# Reading a minibinder's interface with RecX

A lone phenylalanine stands out in this largely helical site on the regulatory protein RecX from Pasteurellaceae, the target of a 69-residue minibinder. All structures and binding effects here are computed rather than measured, and may be mistaken.

Target: MGFLDGLGKLAGAAMNEIKEAGERSKVYKQEMLDKSDYELARIFKRDNSLSPIRAGAALQELKSRGYNQDEIKEMVRNA

Starting binder: NSSSSSSSSDAEVMILAKLIMKIKEAVENGGSVSSPIAQALLKEMKEMDTKKIVEDLFEEMRDNRKILQ

This is the structural model for those sequences.
């Protein structure tokens, strides 16, 4: 029967969704490179519920700039 | 000016990432992974090299939650 083929197609589709999310994350991270610390914090604050991958890219950029968790929390609160 | 990406799919991606991490844990703990869907996902992970993508996304979402707490 085609039962196992159907499962393989479902698994393949799921992995494609993950791959596409990874590509979106990369694009977002490139866009964050030339944004100010304030703008990054603002993006995180606005996007965390509706676009968590984009918010995550902003957060990771702030971390790469050397800010720790407490500093980032304060920046997001003030944004 | 969004072009190709849809923000609505982020929630679905996180559900999929969680399922994948559960399967990965079961395999690593030496559990019997005879489930056809688990085998299919493991196969697709190798072919598409998505393992790192899943791990990074999961860690980043965990980091997001820490900031929001």
């Amino acid at each position: 029967m085609g039962f196992l083929d159907g499962l393989g197609k479902l698994a393949g589709a799921a992995m494609n969704e993950i791959k596409e999310a990874g590509e979106r994350s990369k694009v977002y991270k490139q866009e964050m490179l030339d944004k100010s610390d304030y703008e990054l914090a603002r993006i995180f604050k606005r996007d965390n519920s509706l676009s968590p991958i984009r918010a995550g890219a902003a957060l990771q950029e702030l971390k790469s700039r050397g800010y720790n968790q407490d500093e980032i929390k304060e920046m997001v609160r003030n944004a | 000016n969004s072009s190709s990406s849809s923000s609505s799919s982020d929630a679905e991606v996180m559900i999929l990432a969680k399922l994948i991490m559960k399967i990965k844990e079961a395999v690593e703990n030496g559990g019997s992974v005879s489930s056809p869907i688990a085998q299919a996902l493991l196969k697709e992970m190798k072919e598409m090299d998505t393992k790192k993508i899943v791990e990074d996304l999961f860690e980043e979402m965990r980091d997001n939650r820490k900031i929001l707490q």

Each trial mutates the reference, the best design so far, which stays unless replaced. Mutations are always in the binder, and the residues they touch belong to the target.

## Trial 1: L57W and L68T

Q: Binder Leu57 packs on target Ile53, and Leu68 on Phe44 and Asn48. Do L57W and L68T make a better binder?

A: No, a far poorer one is predicted. No reliable pose emerges, so the contacts cannot say which mutation is responsible.

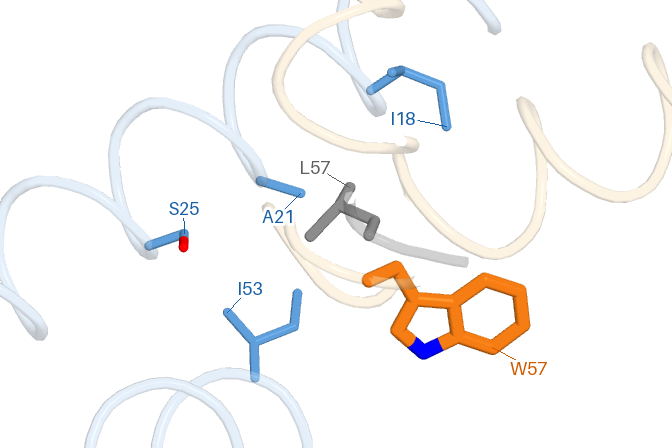
L57W, overlaid on the earlier pose near Ile18 and Ile53, with the old side chain gray, the new orange and target residues blue. The close-ups each come from a single predicted structure, whose polar contacts are dashed; some don't hold up in repeat predictions, and the text doesn't count them.

## Trial 2: N64M

Q: Binder Asn64 touches target Phe44 and hydrogen-bonds to Pro52's backbone. Is N64M positive, negative or null for affinity?

A: Strongly positive, the prediction says, and this becomes the reference. Methionine lies against Phe44, Pro52, Ala55, Gly56 and Leu59. Filling this nonpolar patch probably outweighs the lost hydrogen bond.

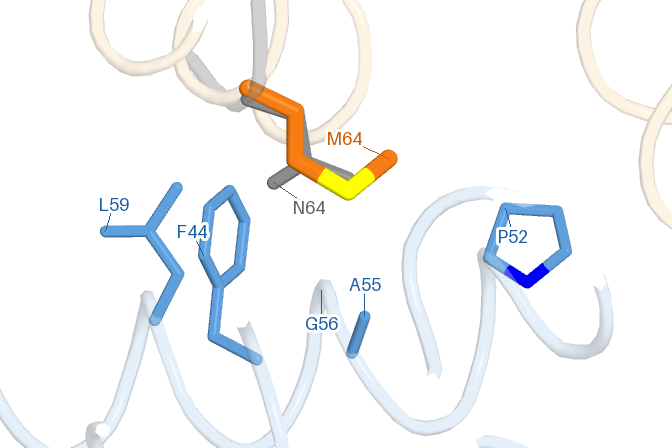
N64M with target Phe44, Pro52 and Leu59.

## Trial 3: L16Y and L68N

Q: Binder Leu16 touches target Ala14 and Ile18, while Leu68 meets Phe44 and Asn48. Do L16Y and L68N weaken binding?

A: Yes, predicted binding is much weaker. Tyrosine keeps both partners, but asparagine retains only Phe44. Either tyrosine's bulk or polarity beside Phe44 could be costly.

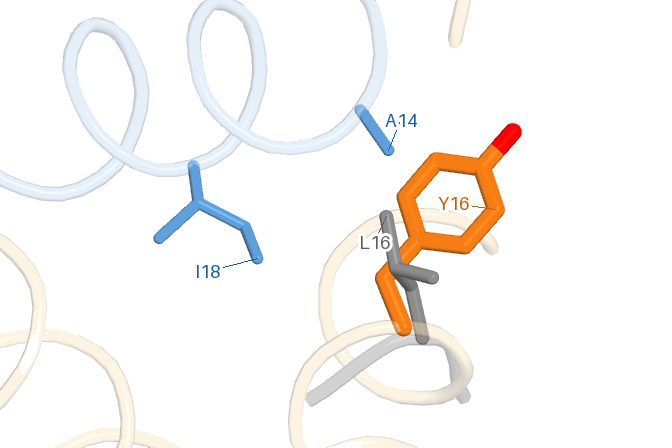
L16Y with target Ala14 and Ile18.

## Trial 4: M14Y, E60K and K66R

Q: Binder Met14 touches target Pro52 and Ile53, Glu60 salt-bridges to Lys29, and Lys66 meets Gln69. Suppose M14Y, E60K and K66R are present: is the binder poorer?

A: Yes, far poorer in the model. Tyrosine keeps its partners, arginine only grazes the target, and lysine trades the salt bridge for a hydrogen bond to Ser25. Positive charge near Lys29 may contribute.

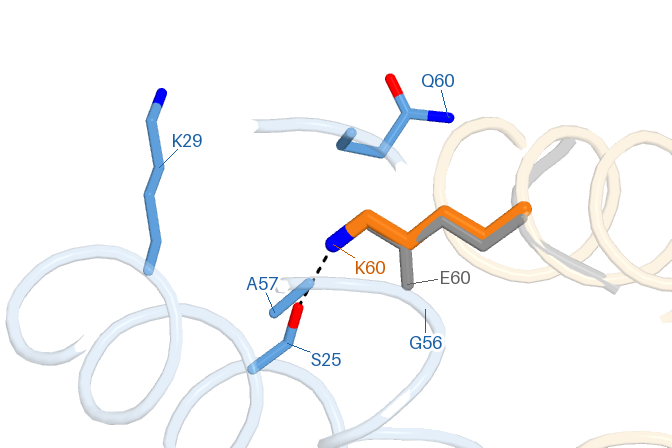
E60K with target Ser25, Lys29 and Gln60.

## Trial 5: I53K and E60F

Q: Binder Ile53 touches target Ile18 and Gly22, and Glu60 pairs with Lys29. Do I53K and E60F make the binder stick better?

A: No, computed binding is much worse. Phenylalanine packs broadly, and lysine salt-bridges to Glu23 but leaves Ile18. Losing that hydrophobic contact may outweigh the gains, though the ring could also fit badly.

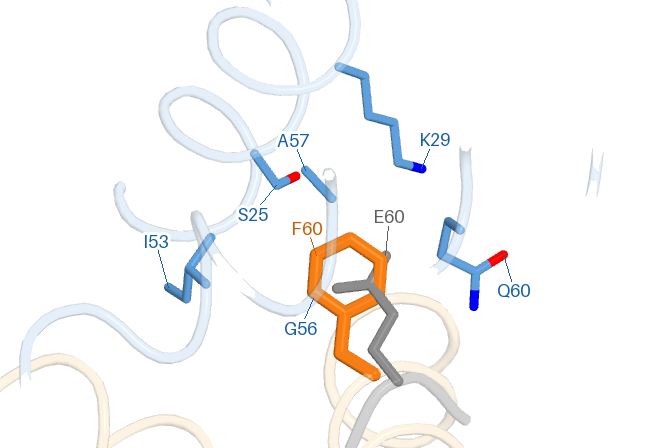
E60F with target Lys29, Ile53 and Gln60.

## Trial 6: E60M and K66A

Q: Binder Glu60 pairs with target Lys29, and Lys66 rests on Gln69. Is the E60M and K66A version a better binder?

A: Yes, it is predicted to be better and becomes the reference. Methionine packs on Ile53, Gly56 and Gln60, while alanine's backbone hydrogen-bonds to Gln69. Flexible nonpolar packing may compensate for the salt bridge, but neither mutation is tested alone.

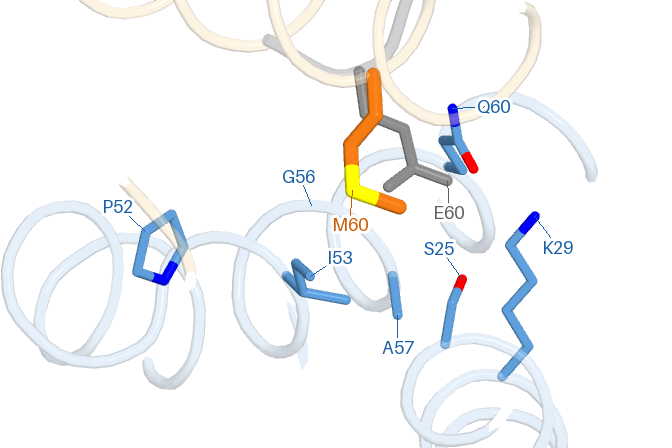
E60M with target Ile53, Gly56 and Gln60.

## Trial 7: S8R and M64F

Q: Binder Ser8 touches target Glu17, and Met64 spans Phe44, Asn48, Pro52, Gly56 and Leu59. How do S8R and M64F rate for affinity?

A: Negative, by prediction. Arginine finds no lasting partner, and phenylalanine gains Ala55 but loses Leu59. A rigid ring may follow this surface less well than methionine.

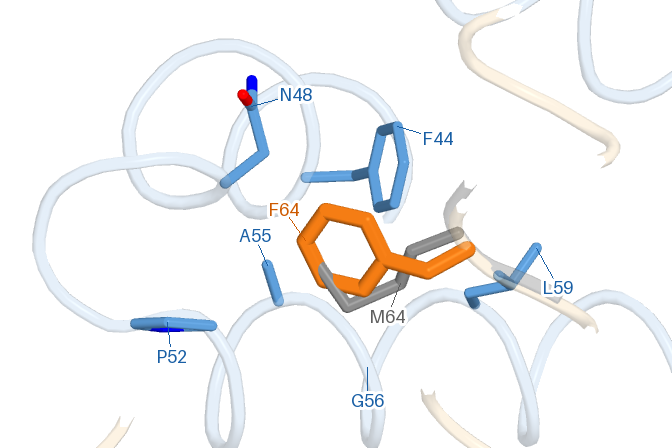
M64F with target Phe44, Ala55 and Leu59.

## Trial 8: L41A and M64E

Q: Binder Leu41 touches target Ala11, and Met64 covers the Phe44 patch. Do L41A and M64E make a weaker binder?

A: Yes, a much weaker one is expected. Alanine loses contact. Glutamate hydrogen-bonds to Gly56's backbone but abandons Asn48, Pro52 and Leu59. Reduced packing and charge on a nonpolar patch are both plausible costs.

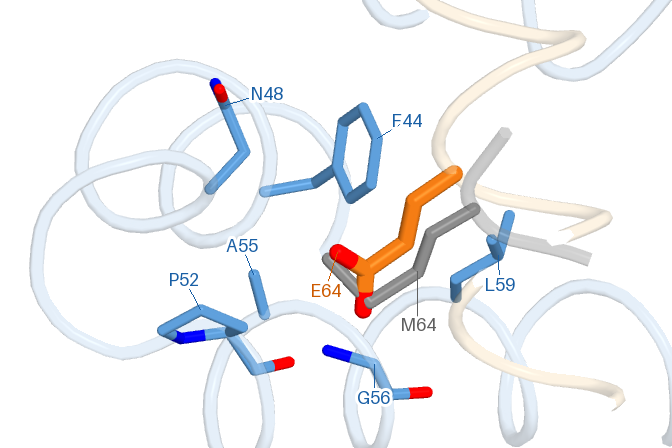
M64E with target Phe44, Gly56 and Leu59.

## Trial 9: M64Q, I67W and L68N

Q: Binder Met64, Ile67 and Leu68 all touch target Phe44, and Ile67 also reaches Leu59, Gln69, Ile72 and Lys73. Would M64Q, I67W and L68N leave the binder poorer?

A: Yes, far poorer, the modelling suggests. With no trustworthy pose, one can only suspect that two polar groups and a bulky ring disrupt this hydrophobic cluster.

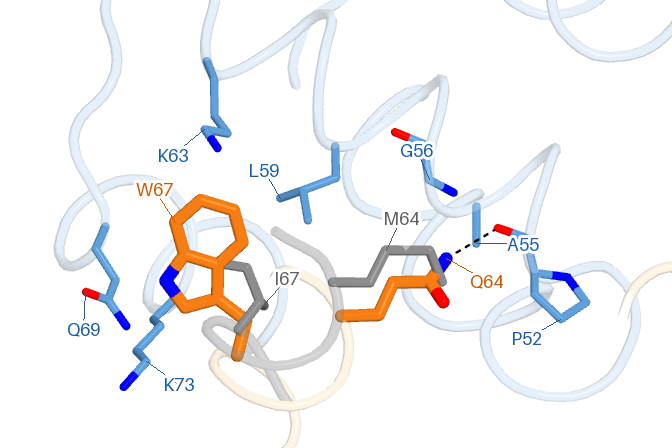
I67W and M64Q with target Pro52, Leu59 and Gln69.

## Trial 10: E44K

Q: Binder Glu44 touches target Ala11, Gly12 and Met15. Does E44K improve binding?

A: No, predicted binding stays roughly level, and the mutation is not kept from this trial. Lysine still touches Ala11 and Gly12. These partners are uncharged, which probably explains the tolerance.

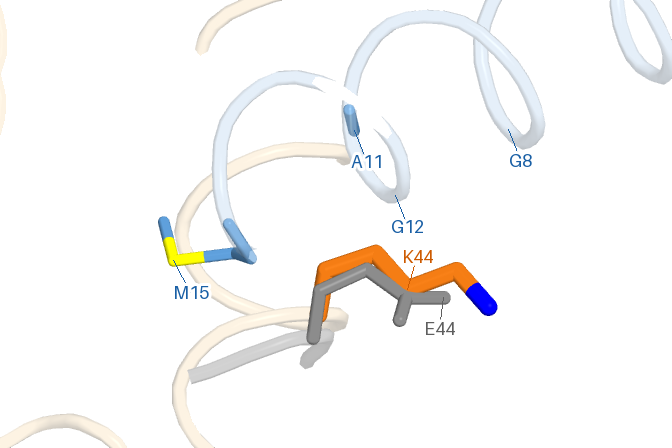
E44K with target Ala11, Gly12 and Met15.

## Trial 11: D10S

Q: Binder Asp10 salt-bridges to target Arg24, hydrogen-bonds to Ile53's backbone and packs on Pro52 and Ile53. Is the D10S version better?

A: No, it is modelled as a far poorer binder. Serine keeps the packing but loses both polar links, suggesting that the carboxylate is an anchor.

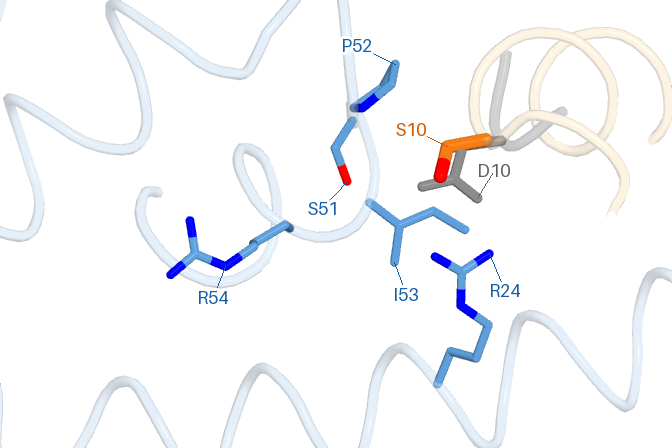
D10S with target Arg24, Pro52 and Ile53.

## Trial 12: L41A and E44A

Q: Binder Leu41 and Glu44 both touch target Ala11, and Glu44 also meets Gly12 and Met15. Are L41A and E44A positive, negative or null?

A: Strongly negative for predicted affinity. Of those contacts only Met15 survives, and binder Ile37 loses target Leu7 and Leu10. Alanines seem too short to hold this target helix.

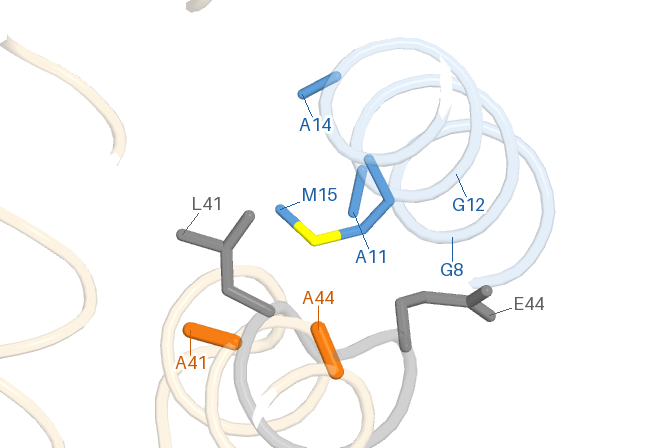
E44A and L41A with target Ala11, Gly12 and Met15.

## Trial 13: S7R, M14E and M45W

Q: Binder Ser7 grazes target Glu17, Met14 touches Pro52 and Ile53, and Met45 meets Met15. Do S7R, M14E and M45W weaken the binder?

A: Yes, greatly, according to the prediction. Arginine only brushes Ser49, tryptophan keeps Met15, and glutamate loses contact. Uncovering Pro52 and Ile53 is one possible cause.

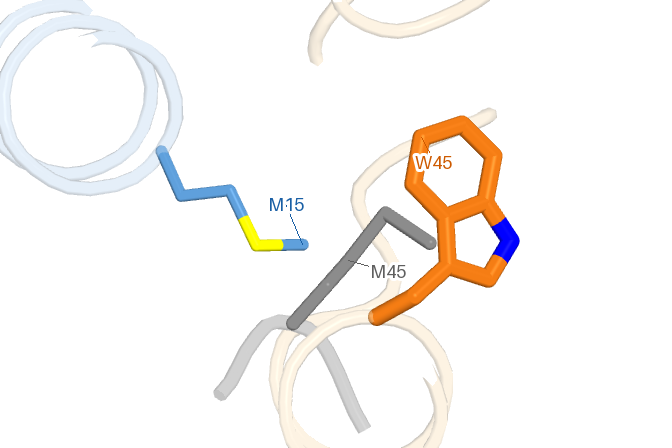
M45W with target Met15, the old binder overlaid on the new pose.

## Trial 14: S3L, D10E and E44K

Q: Binder Ser3 has no steady partner, Asp10 bonds to target Arg24 and Ile53, and Glu44 touches Ala11, Gly12 and Met15. With S3L, D10E and E44K, is the binder poorer?

A: No, a better one is predicted, and all three enter the reference. Glutamate keeps both polar links and adds hydrogen bonds to Tyr28 and Ser51. Its reach is the likeliest explanation, though not isolated: leucine makes no steady contact, and E44K alone changes little.

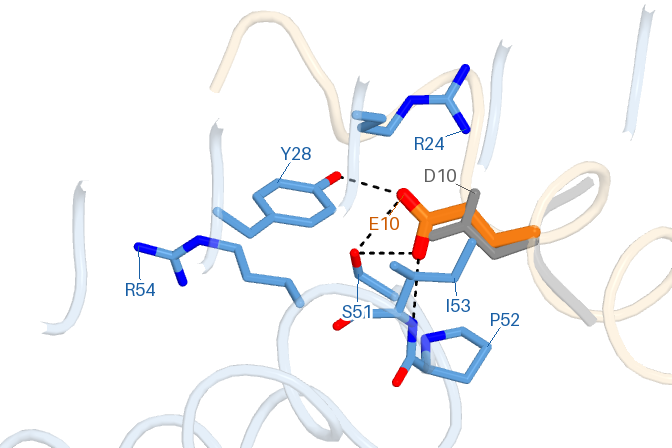
D10E with target Arg24, Tyr28, Ser51 and Ile53.

## Trial 15: E10D and A40V

Q: Binder Glu10 bonds to target Arg24, Tyr28, Ser51 and Ile53, and Ala40 touches Leu7. Do E10D and A40V help it stick?

A: No, modelled binding worsens. Valine still touches Leu7, while aspartate keeps the salt bridge but loses the other bonds, again suggesting that length matters.

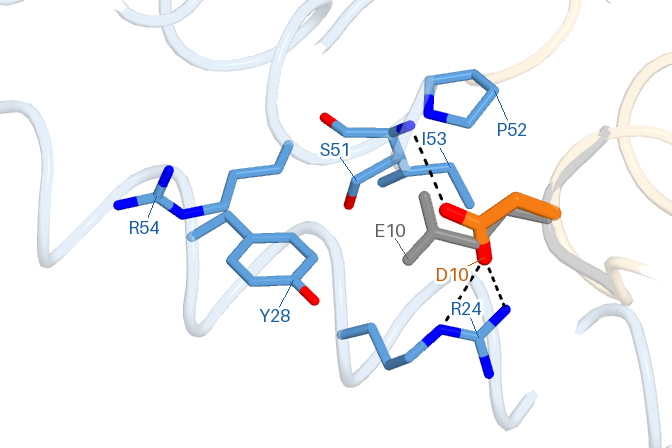
E10D with target Arg24, Tyr28 and Ser51.

## Trial 16: S7I

Q: Binder Ser7 hydrogen-bonds to the backbone of target Leu50. Does S7I give a better binder?

A: No, the two are predicted to be on par. Isoleucine merely brushes Leu50, so the hydrogen bond appears dispensable.

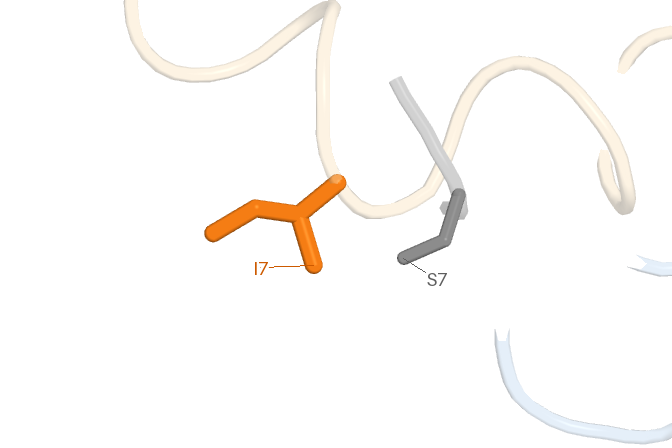
S7I, with the old binder overlaid on the new pose and no target residue near enough to draw.

## Trial 17: S7I, K51E and Q69N

Q: Binder Ser7 bonds to target Leu50, Lys51 has no steady partner, and Gln69 grazes Lys73. How do S7I, K51E and Q69N rate?

A: Null, most likely, for computed affinity. Isoleucine packs on Leu50, glutamate finds no partner, and asparagine still grazes Lys73. These positions seem peripheral.

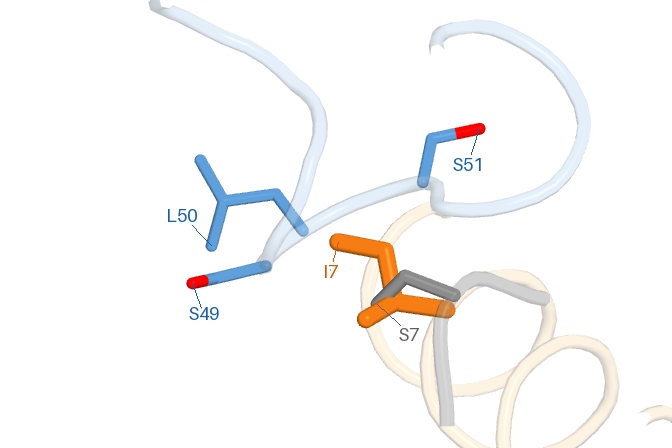
S7I with target Ser49, Leu50 and Ser51.

## Trial 18: A11D, L16E and L68R

Q: Binder Ala11 grazes target Pro52, Leu16 touches Ala14 and Ile18, and Leu68 meets Phe44 and Asn48. Do A11D, L16E and L68R weaken binding?

A: Yes, it is predicted to be much weaker. The pose shifts and aspartate makes no steady contact. Glutamate pairs with Arg24 but approaches like-charged Glu17, while arginine hydrogen-bonds to Asn48 and leaves Phe44. Binder Glu10 loses its bonds to Arg24, Tyr28 and Ser51. The added charges probably displace better interactions.

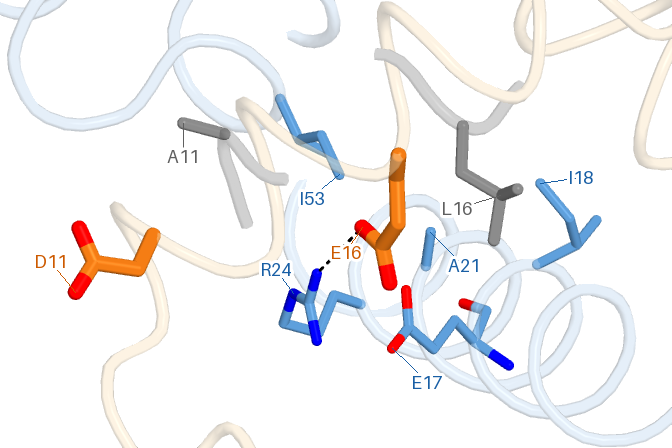
L16E and A11D near target Glu17, Ile18 and Arg24, the old binder overlaid on the new pose.

## The final design

The best design comes from trial 14 and carries S3L, D10E, E44K, E60M, N64M and K66A. Its interface is modelled with confidence, and its predicted binding is far better than the starting binder's.

Final binder: NSLSSSSSSEAEVMILAKLIMKIKEAVENGGSVSSPIAQALLKKMKEMDTKKIVEDLFEMMRDMRAILQ

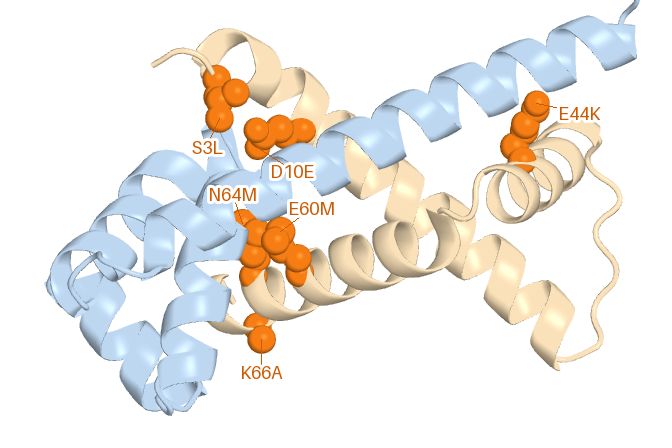
The final complex, target pale blue and binder pale orange, with side chains that differ from the start as orange spheres.

## What this target wants

The predictions favor a polar anchor amid extensive hydrophobic packing. Binder position 10 prefers a carboxylate, apparently best as glutamate, reaching target Arg24, Tyr28, Ser51 and the Ile53 backbone. Position 64 prefers methionine, joining binder Ile67 and Leu68 around target Phe44. Methionine also appears to suit positions 14 and 60, beside target Ile53.

Evidence from combined mutations favors keeping binder Leu16 and Ile53 on target Ile18, and binder Leu41 on target Ala11. Binder position 44 accepts glutamate or lysine, and position 7 serine or isoleucine.

The predictions argue against removing the anchor's charge, shortening both 41 and 44, or putting polar groups or bulky rings at the hydrophobic contacts, although those last changes are mostly tested in combination.